A minibinder for an Oscillospiraceae transcriptional repressor

The target, a transcriptional repressor from Oscillospiraceae or possibly one domain of it: MSGQNFSKKRQMILDTIRSTDTHPSAKWVYETLKEQIPDLSLGTVYRNINLFKEQGLIIPVATVDGEERIDGDTSAHAHFVCKECGCVYDVPATHAPISQETCALDGFCTHNTVLTYYGICGGCTEL

The starting design, a 65-residue helical minibinder: QNPLSRARYRAARAFIEARLEEARAEGSEELLFEIYRAIERMKEQGIISSEEMKELFAIVDKYDQ

Folding the sequences together gives this model.
Amino acid sequence: MSGQNFSKKRQMILDTIRSTDTHPSAKWVYETLKEQIPDLSLGTVYRNINLFKEQGLIIPVATVDGEERIDGDTSAHAHFVCKECGCVYDVPATHAPISQETCALDGFCTHNTVLTYYGICGGCTEL
Amino acid sequence: QNPLSRARYRAARAFIEARLEEARAEGSEELLFEIYRAIERMKEQGIISSEEMKELFAIVDKYDQ
């Protein structure tokens, strides 16, 4: 695989993750991009997603039905997972503040903090 | 290298290889998705290291060709 082609696919994967606030899975990213890149392999998608997580460019926020859901917005904020429909929503920091980036435990170094709520969203509650 | 972690990796690899034979026999892209997801979950659960995950991805990629 040429370095130029590899870099383009990598950028398209990242852009796709960042293009939505639905907190997609790797499967969704693959299926979405397959329309534009018919020779896209599952391995390319998974390798790049795991690279982005290692680099701190995306974060995992929940697992829904065995599939990891990811967020291209790495700013500190919370999420809500609806157990009925599987949607993952952002929770504004003003509603669920994440109090600090540093761990309160002596000698511990916090790299990330994740806060996720689980329940039934408004749409599913009305049903 | 921890002997328990090497045994754990060998078990994970054997499991993935067996699943690949099933996926190849059925010709199902959905089974390939399940295999990649299983590898990712094993990494998240600490069953395999990041390097071991890359190794398993490479095995699946080669098989998928």
């Amino acid at each position: 695989m040429s370095g130029q082609n590899f870099s383009k696919k990598r950028q398209m994967i990242l852009d796709t993750i960042r293009s939505t606030d639905t907190h997609p899975s790797a499967k969704w990213v693959y299926e979405t991009l397959k329309e534009q890149i018919p020779d896209l392999s599952l391995g390319t998608v998974y390798r790049n997603i795991n690279l982005f997580k290692e680099q701190g460019l995306i974060i995992p926020v929940a697992t829904v039905d065995g599939e990891e859901r990811i967020d291209g917005d790495t700013s500190a904020h919370a999420h809500f997972v609806c157990k009925e429909c599987g949607c993952v929503y952002d929770v504004p920091a003003t509603h669920a503040p994440i109090s600090q980036e540093t761990c309160a435990l002596d000698g511990f170094c916090t790299h990330n903090t994740v806060l996720t709520y689980y329940g039934i969203c408004g749409g599913c509650t009305e049903l | 290298q921890n002997p328990l972690s090497r045994a754990r990796y060998r078990a994970a690899r054997a499991f993935i290889e067996a699943r690949l034979e099933e996926a190849r026999a059925e010709g199902s892209e959905e089974l390939l998705f399940e295999i990649y997801r299983a590898i990712e979950r094993m990494k998240e659960q600490g069953i395999i290291s990041s390097e071991e995950m890359k190794e398993l991805f490479a095995i699946v990629d080669k098989y998928d060709q």

The site centred on the target helix carrying Leu42, Gly43, Tyr46, Arg47, Asn50 and Lys53. Lys27 and Tyr30 flanked it from another helix, and Gly66, Glu67 and Glu68 from a loop and strand. The binder met this surface with its second and third helices. All structures and changes in binding described here were computed, not measured. Each candidate was made from the best design so far, the baseline, and compared with it.

1. Glutamate in place of the binder's Phe57 was predicted to weaken binding. The phenylalanine, on helix 3, had rested against the target's Tyr46 and Arg47, and the candidate gave no reliable pose. A carboxylate might have paired with that arginine, but the broad nonpolar ring was probably worth more. The starting design remained the baseline.

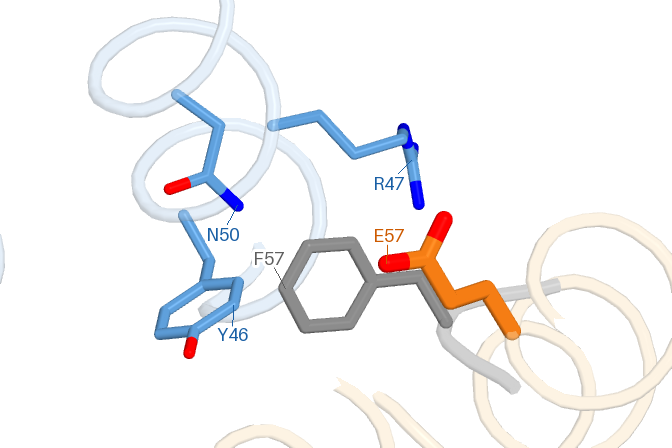
Glutamate in place of binder Phe57 near target Tyr46, Arg47 and Asn50, with the old side chain gray, the new one orange and the target's residues blue. Here and below, any dashes link polar atoms that lie close in one sampled model; the discussion ignores those that don't recur across predictions.

2. With aspartate in place of Glu29 and arginine in place of Glu40, both on binder helix 2, the candidate ranked lower. Glu29 had hydrogen-bonded to the target's Tyr30. Glu40 had lain against the target's Tyr46 and formed a salt bridge with its Lys53, though close to the like charge of Glu68. The new pose was too uncertain to show which mutation mattered, and neither was kept.

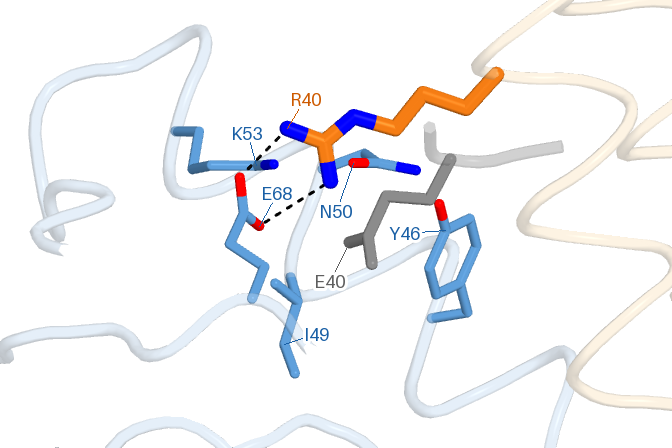
Arginine in place of binder Glu40, with target Tyr46, Asn50, Lys53 and Glu68.

3. Methionine in place of Arg37, together with lysine in place of Glu40, was predicted to bind more weakly. The pair removed the binder's salt bridges to the target's Glu67 and Lys53, and the model could not place the candidate with confidence. A positive charge at binder position 40 may sit poorly near the target's Lys53, but it was never tested alone. The baseline stood.

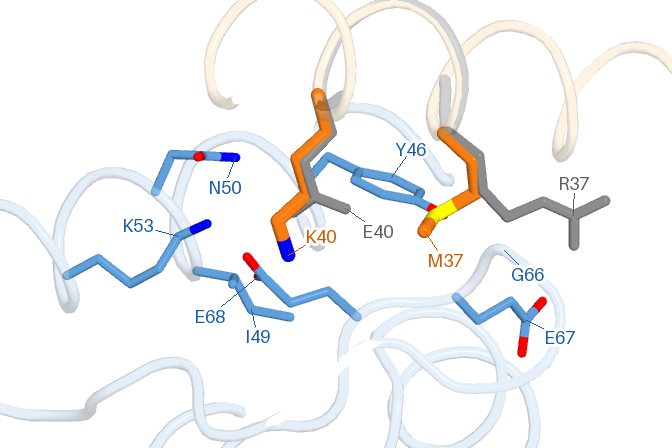
Methionine in place of binder Arg37 and lysine in place of Glu40, laid onto the earlier pose, with target Tyr46, Lys53, Glu67 and Glu68.

4. When glutamate went in place of both Asp61 and Asp64, on binder helix 3, the modelled interface improved greatly. Glu61 kept the salt bridge to the target's Arg47 and added contact with Gly43. Asp64 had made no lasting contact, whereas Glu64 lay against the target's Leu42 and hydrogen-bonded to the backbone of Leu42 and Gly43. Those residues begin a helix, where exposed amide groups welcome a carboxylate, and an extra methylene probably supplied the reach. Both mutations entered the baseline, their separate shares unresolved.

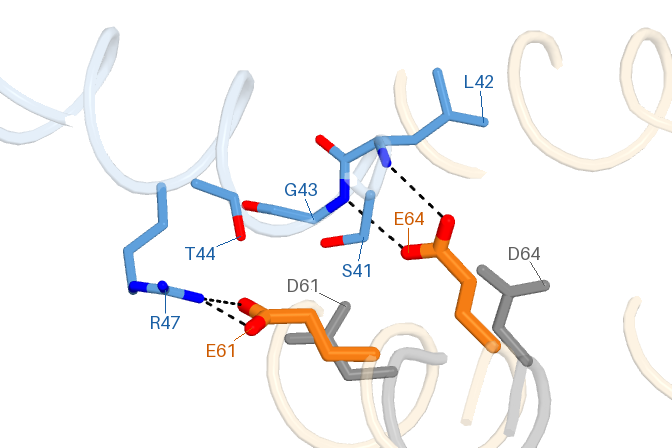
Glutamates in place of binder Asp61 and Asp64, with target Ser41, Leu42, Gly43, Thr44 and Arg47.

5. Methionine in place of the binder's Lys54 was predicted to strengthen binding. The lysine, on helix 3, had formed a salt bridge with the target's Glu54. Methionine instead settled against the target's Arg47, Asn50 and Leu51, while the binder's Ser50 picked up a hydrogen bond to that glutamate. Nonpolar packing, with the acid still partnered, apparently outweighed the ion pair. This became the baseline.

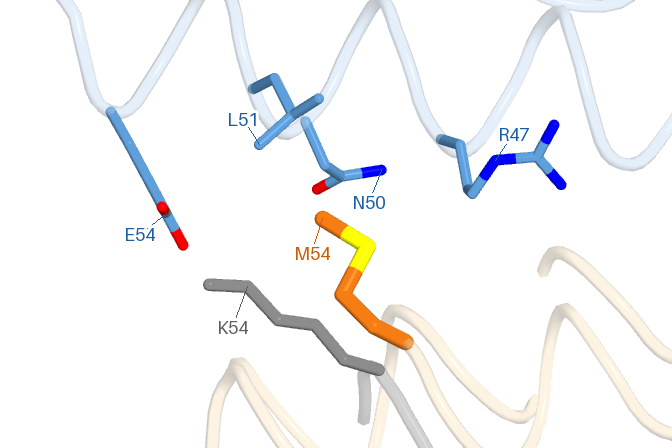
Methionine in place of binder Lys54, with target Arg47, Asn50, Leu51 and Glu54.

6. Lysine in place of the binder's Glu64 ranked lower. The glutamate's contacts with the target's Ser41, Leu42 and Gly43 disappeared, and the binder's Glu61 also lost touch with Gly43. Lysine cannot accept hydrogen bonds from backbone amides, and its charge is ill suited to the positive end of a helix, which probably explains the loss. Glu64 stayed.

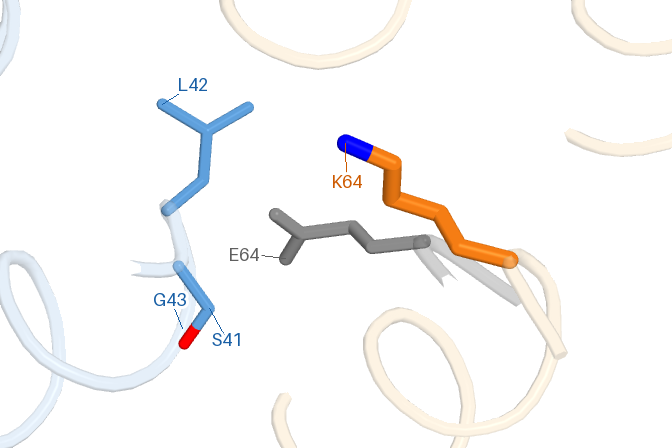
Lysine in place of binder Glu64, with target Ser41, Leu42 and Gly43.

7. Lysine in place of Arg13, on binder helix 1, left predicted binding essentially unchanged. Neither side chain made steady contact with the target, and the charge was conserved. The mutation was not carried forward.

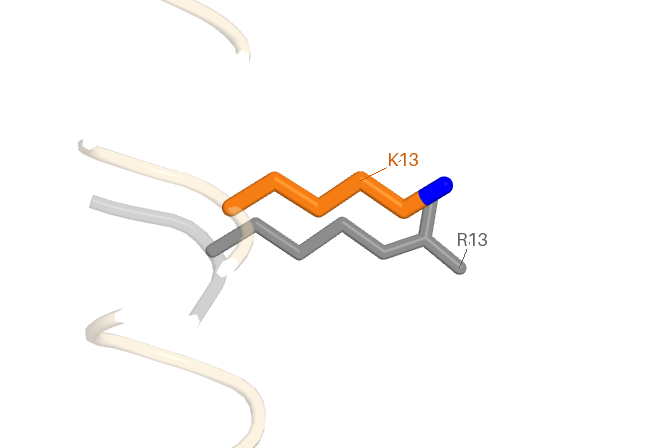
Lysine in place of binder Arg13, with no target residue near enough to draw.

8. With phenylalanine in place of Tyr36 and aspartate in place of Glu61, the modelled interface deteriorated sharply. The binder's new ring on helix 2 still covered the target's Leu42, Gly43 and Tyr46, but without a hydroxyl it lost the hydrogen bond to the Gly43 backbone. Asp61 kept the salt bridge to the target's Arg47 and a hydrogen bond to Ser41, but lost the one to Thr44. Either missing bond could have contributed, and both mutations were dropped.

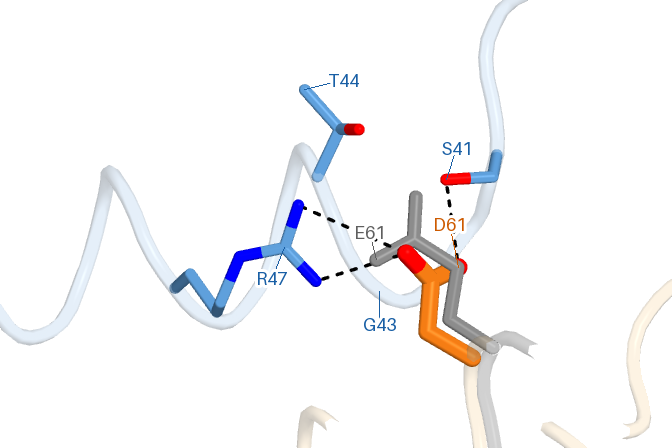
Aspartate in place of binder Glu61, with target Ser41, Gly43, Thr44 and Arg47.

9. Methionine in place of Phe57, combined with lysine in place of Glu64, was predicted to bind much more weakly. No trustworthy pose emerged. The binder had given up both its ring against the target's Tyr46, Arg47 and Asn50 and its acid at the start of that helix. Lys64 had already been unfavorable alone, so the larger drop suggested, without establishing, that methionine was a poor substitute for the ring. The baseline was retained.

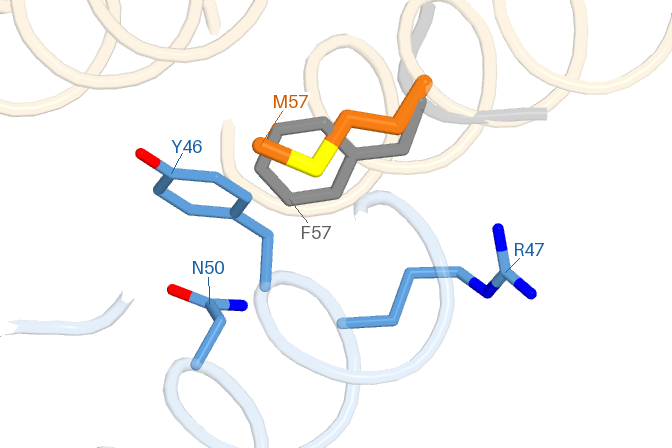
Methionine in place of binder Phe57, with target Tyr46, Arg47 and Asn50.

10. Leucine in place of Glu40 and arginine in place of Glu44, on binder helix 2, ranked far lower. Leu40 still touched the target's Tyr46 but lost the glutamate's hydrogen bond to Asn50. Arg44 removed a like charge near the target's Glu68, yet only grazed that residue, Thr63 and Gly66. On binder helix 3, Met53 and Met54 lost contact with the target's Asn50, and Ser50 lost its bond to the target's Glu54. The pair may have shifted that helix, and was discarded.

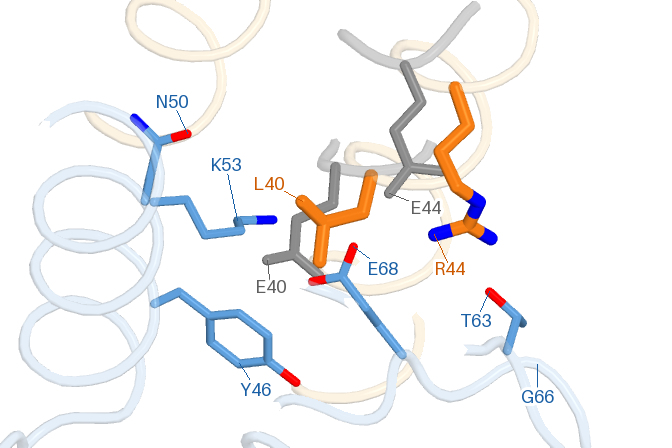
Leucine in place of binder Glu40 and arginine in place of Glu44, with target Tyr46, Asn50, Thr63, Gly66 and Glu68.

11. Arginine in place of the binder's Glu61 was predicted to weaken binding. It still hydrogen-bonded to the target's Ser41 and Thr44 and touched Gly43, but the salt bridge to Arg47 was gone. Since those hydrogen bonds survived, the negative charge itself seemed to matter. Glu61 was kept.

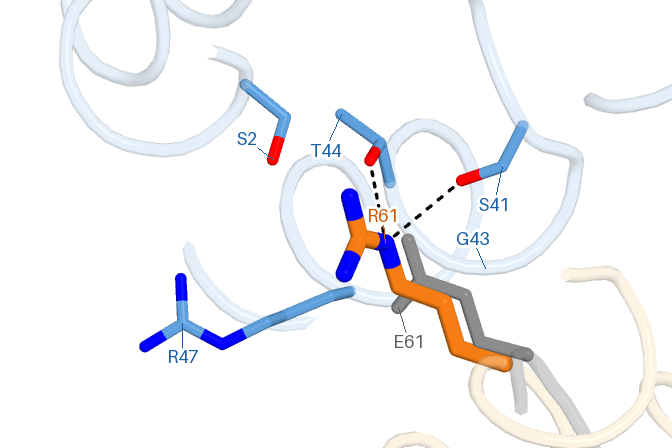
Arginine in place of binder Glu61, with target Ser41, Gly43, Thr44 and Arg47.

12. Aspartate in place of Arg37, with valine in place of Glu40, was predicted to bind more tightly. By this stage the binder's Arg37 only brushed the target, whereas Asp37 hydrogen-bonded to the target's Tyr46 and lay against Glu67, despite the like charge. Val40 gave up the hydrogen bond to the target's Asn50 but fitted against Tyr46 and Glu68, removing an acid from beside the latter. Elsewhere, the binder's Glu61 gained packing against the target's Arg47, while its Ser50 lost the bond to Glu54 and its Met54 left the target's Asn50 and Leu51. Shorter side chains may have seated helix 2 better around Tyr46, though neither mutation can be credited alone. Both joined the baseline.

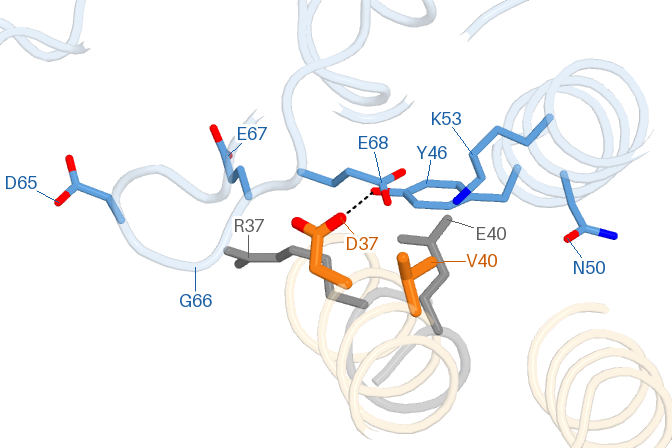
Aspartate in place of binder Arg37 and valine in place of Glu40, with target Tyr46, Asn50, Glu67 and Glu68.

13. Glutamine in place of Phe33, on binder helix 2, made the modelled interface deteriorate severely. The ring had nestled among the target's Lys27, Tyr30 and Leu42, and without it the pose became unreliable. A polar amide presumably could not cover this largely nonpolar patch. Phe33 remained.

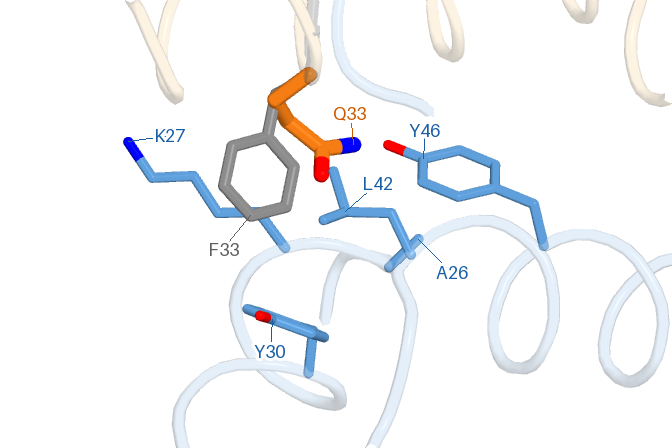
Glutamine in place of binder Phe33, laid onto the earlier pose, with target Lys27, Tyr30 and Leu42.

14. The candidate with glutamate in place of Arg41 and asparagine in place of Glu64 ranked lower. The binder's Arg41 had hydrogen-bonded to the backbone of the target's Gly66, and its Glu64 to that of Leu42 and Gly43; neither replacement held any steady contact. The binder's Ser50 regained its bond to the target's Glu54, but its Glu29, Val40 and Glu61 each lost contacts. Either backbone anchor could account for the decline, and the baseline kept both.

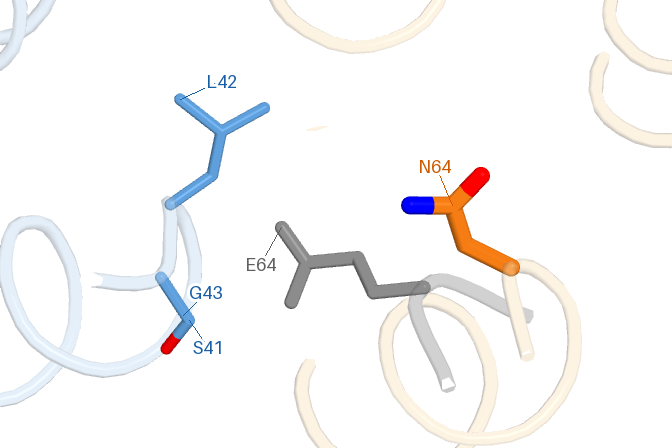
Asparagine in place of binder Glu64, with target Ser41, Leu42 and Gly43.

15. Isoleucine in place of Glu29 and asparagine in place of Ser50 ranked about level with the baseline. The binder's Ile29 traded a hydrogen bond to the target's Tyr30 and contact with Leu42 for packing against that tyrosine. The binder's Ser50 had hardly reached the target's Glu54, while its replacement hydrogen-bonded to the target's Asn50. The effects were either small or offsetting, and neither mutation was adopted.

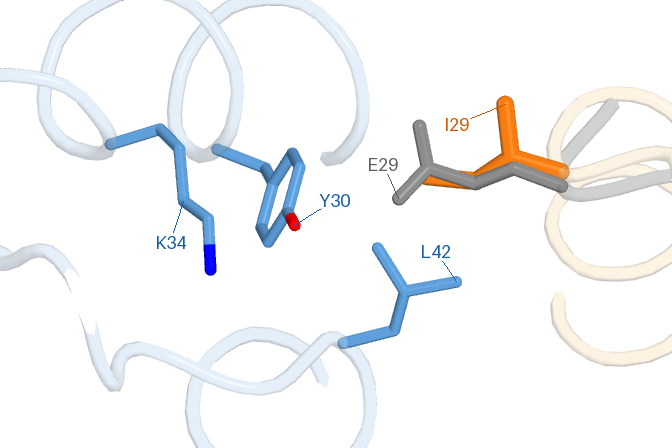
Isoleucine in place of binder Glu29, with target Tyr30, Lys34 and Leu42.

16. Serine in place of Ala38, on binder helix 2, and leucine in place of Ile47, in a binder loop, made no appreciable difference to predicted binding. Neither position engaged the target before or after, and the baseline was unchanged.

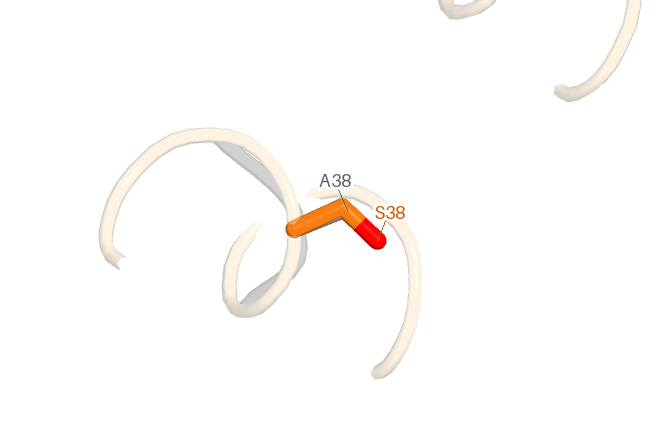
Serine in place of binder Ala38, with no target residue close enough to show.

The best design was candidate 12, which ranked far higher than the start and had a confidently predicted interface. It carried Asp37, Val40, Met54, Glu61 and Glu64.

Its sequence: QNPLSRARYRAARAFIEARLEEARAEGSEELLFEIYDAIVRMKEQGIISSEEMMELFAIVEKYEQ

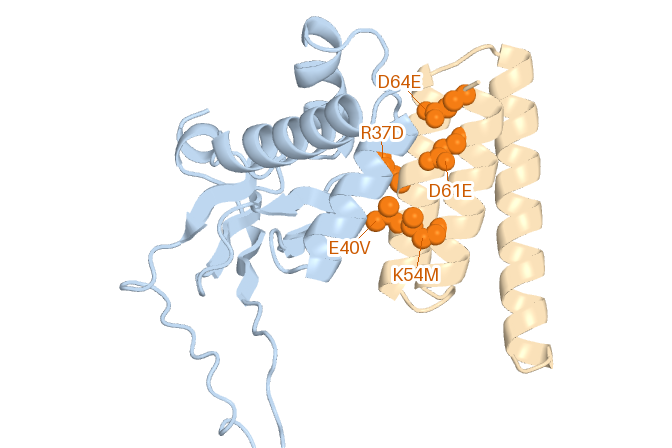
The final complex, with the target pale blue, the binder pale orange and side chains that differ from the start as orange spheres.

The predictions favored aromatic rings at binder positions 33 and 57, the first against the target's Lys27, Tyr30 and Leu42, the second against Tyr46 and Arg47. They also favored glutamates at binder positions 61 and 64, one pairing with the target's Arg47 and the other reaching the backbone of Leu42 and Gly43. Methionine was preferred to lysine at binder position 54, beside the target's Arg47.

On evidence from paired mutations only, the predictions supported the binder's short Asp37 and Val40 around the target's Tyr46, and keeping its Tyr36 and Arg41 as hydrogen-bond partners for the target backbone. The clearest things to avoid were polar replacements for the binder's Phe33 or Phe57, and positive charge at its positions 61 or 64.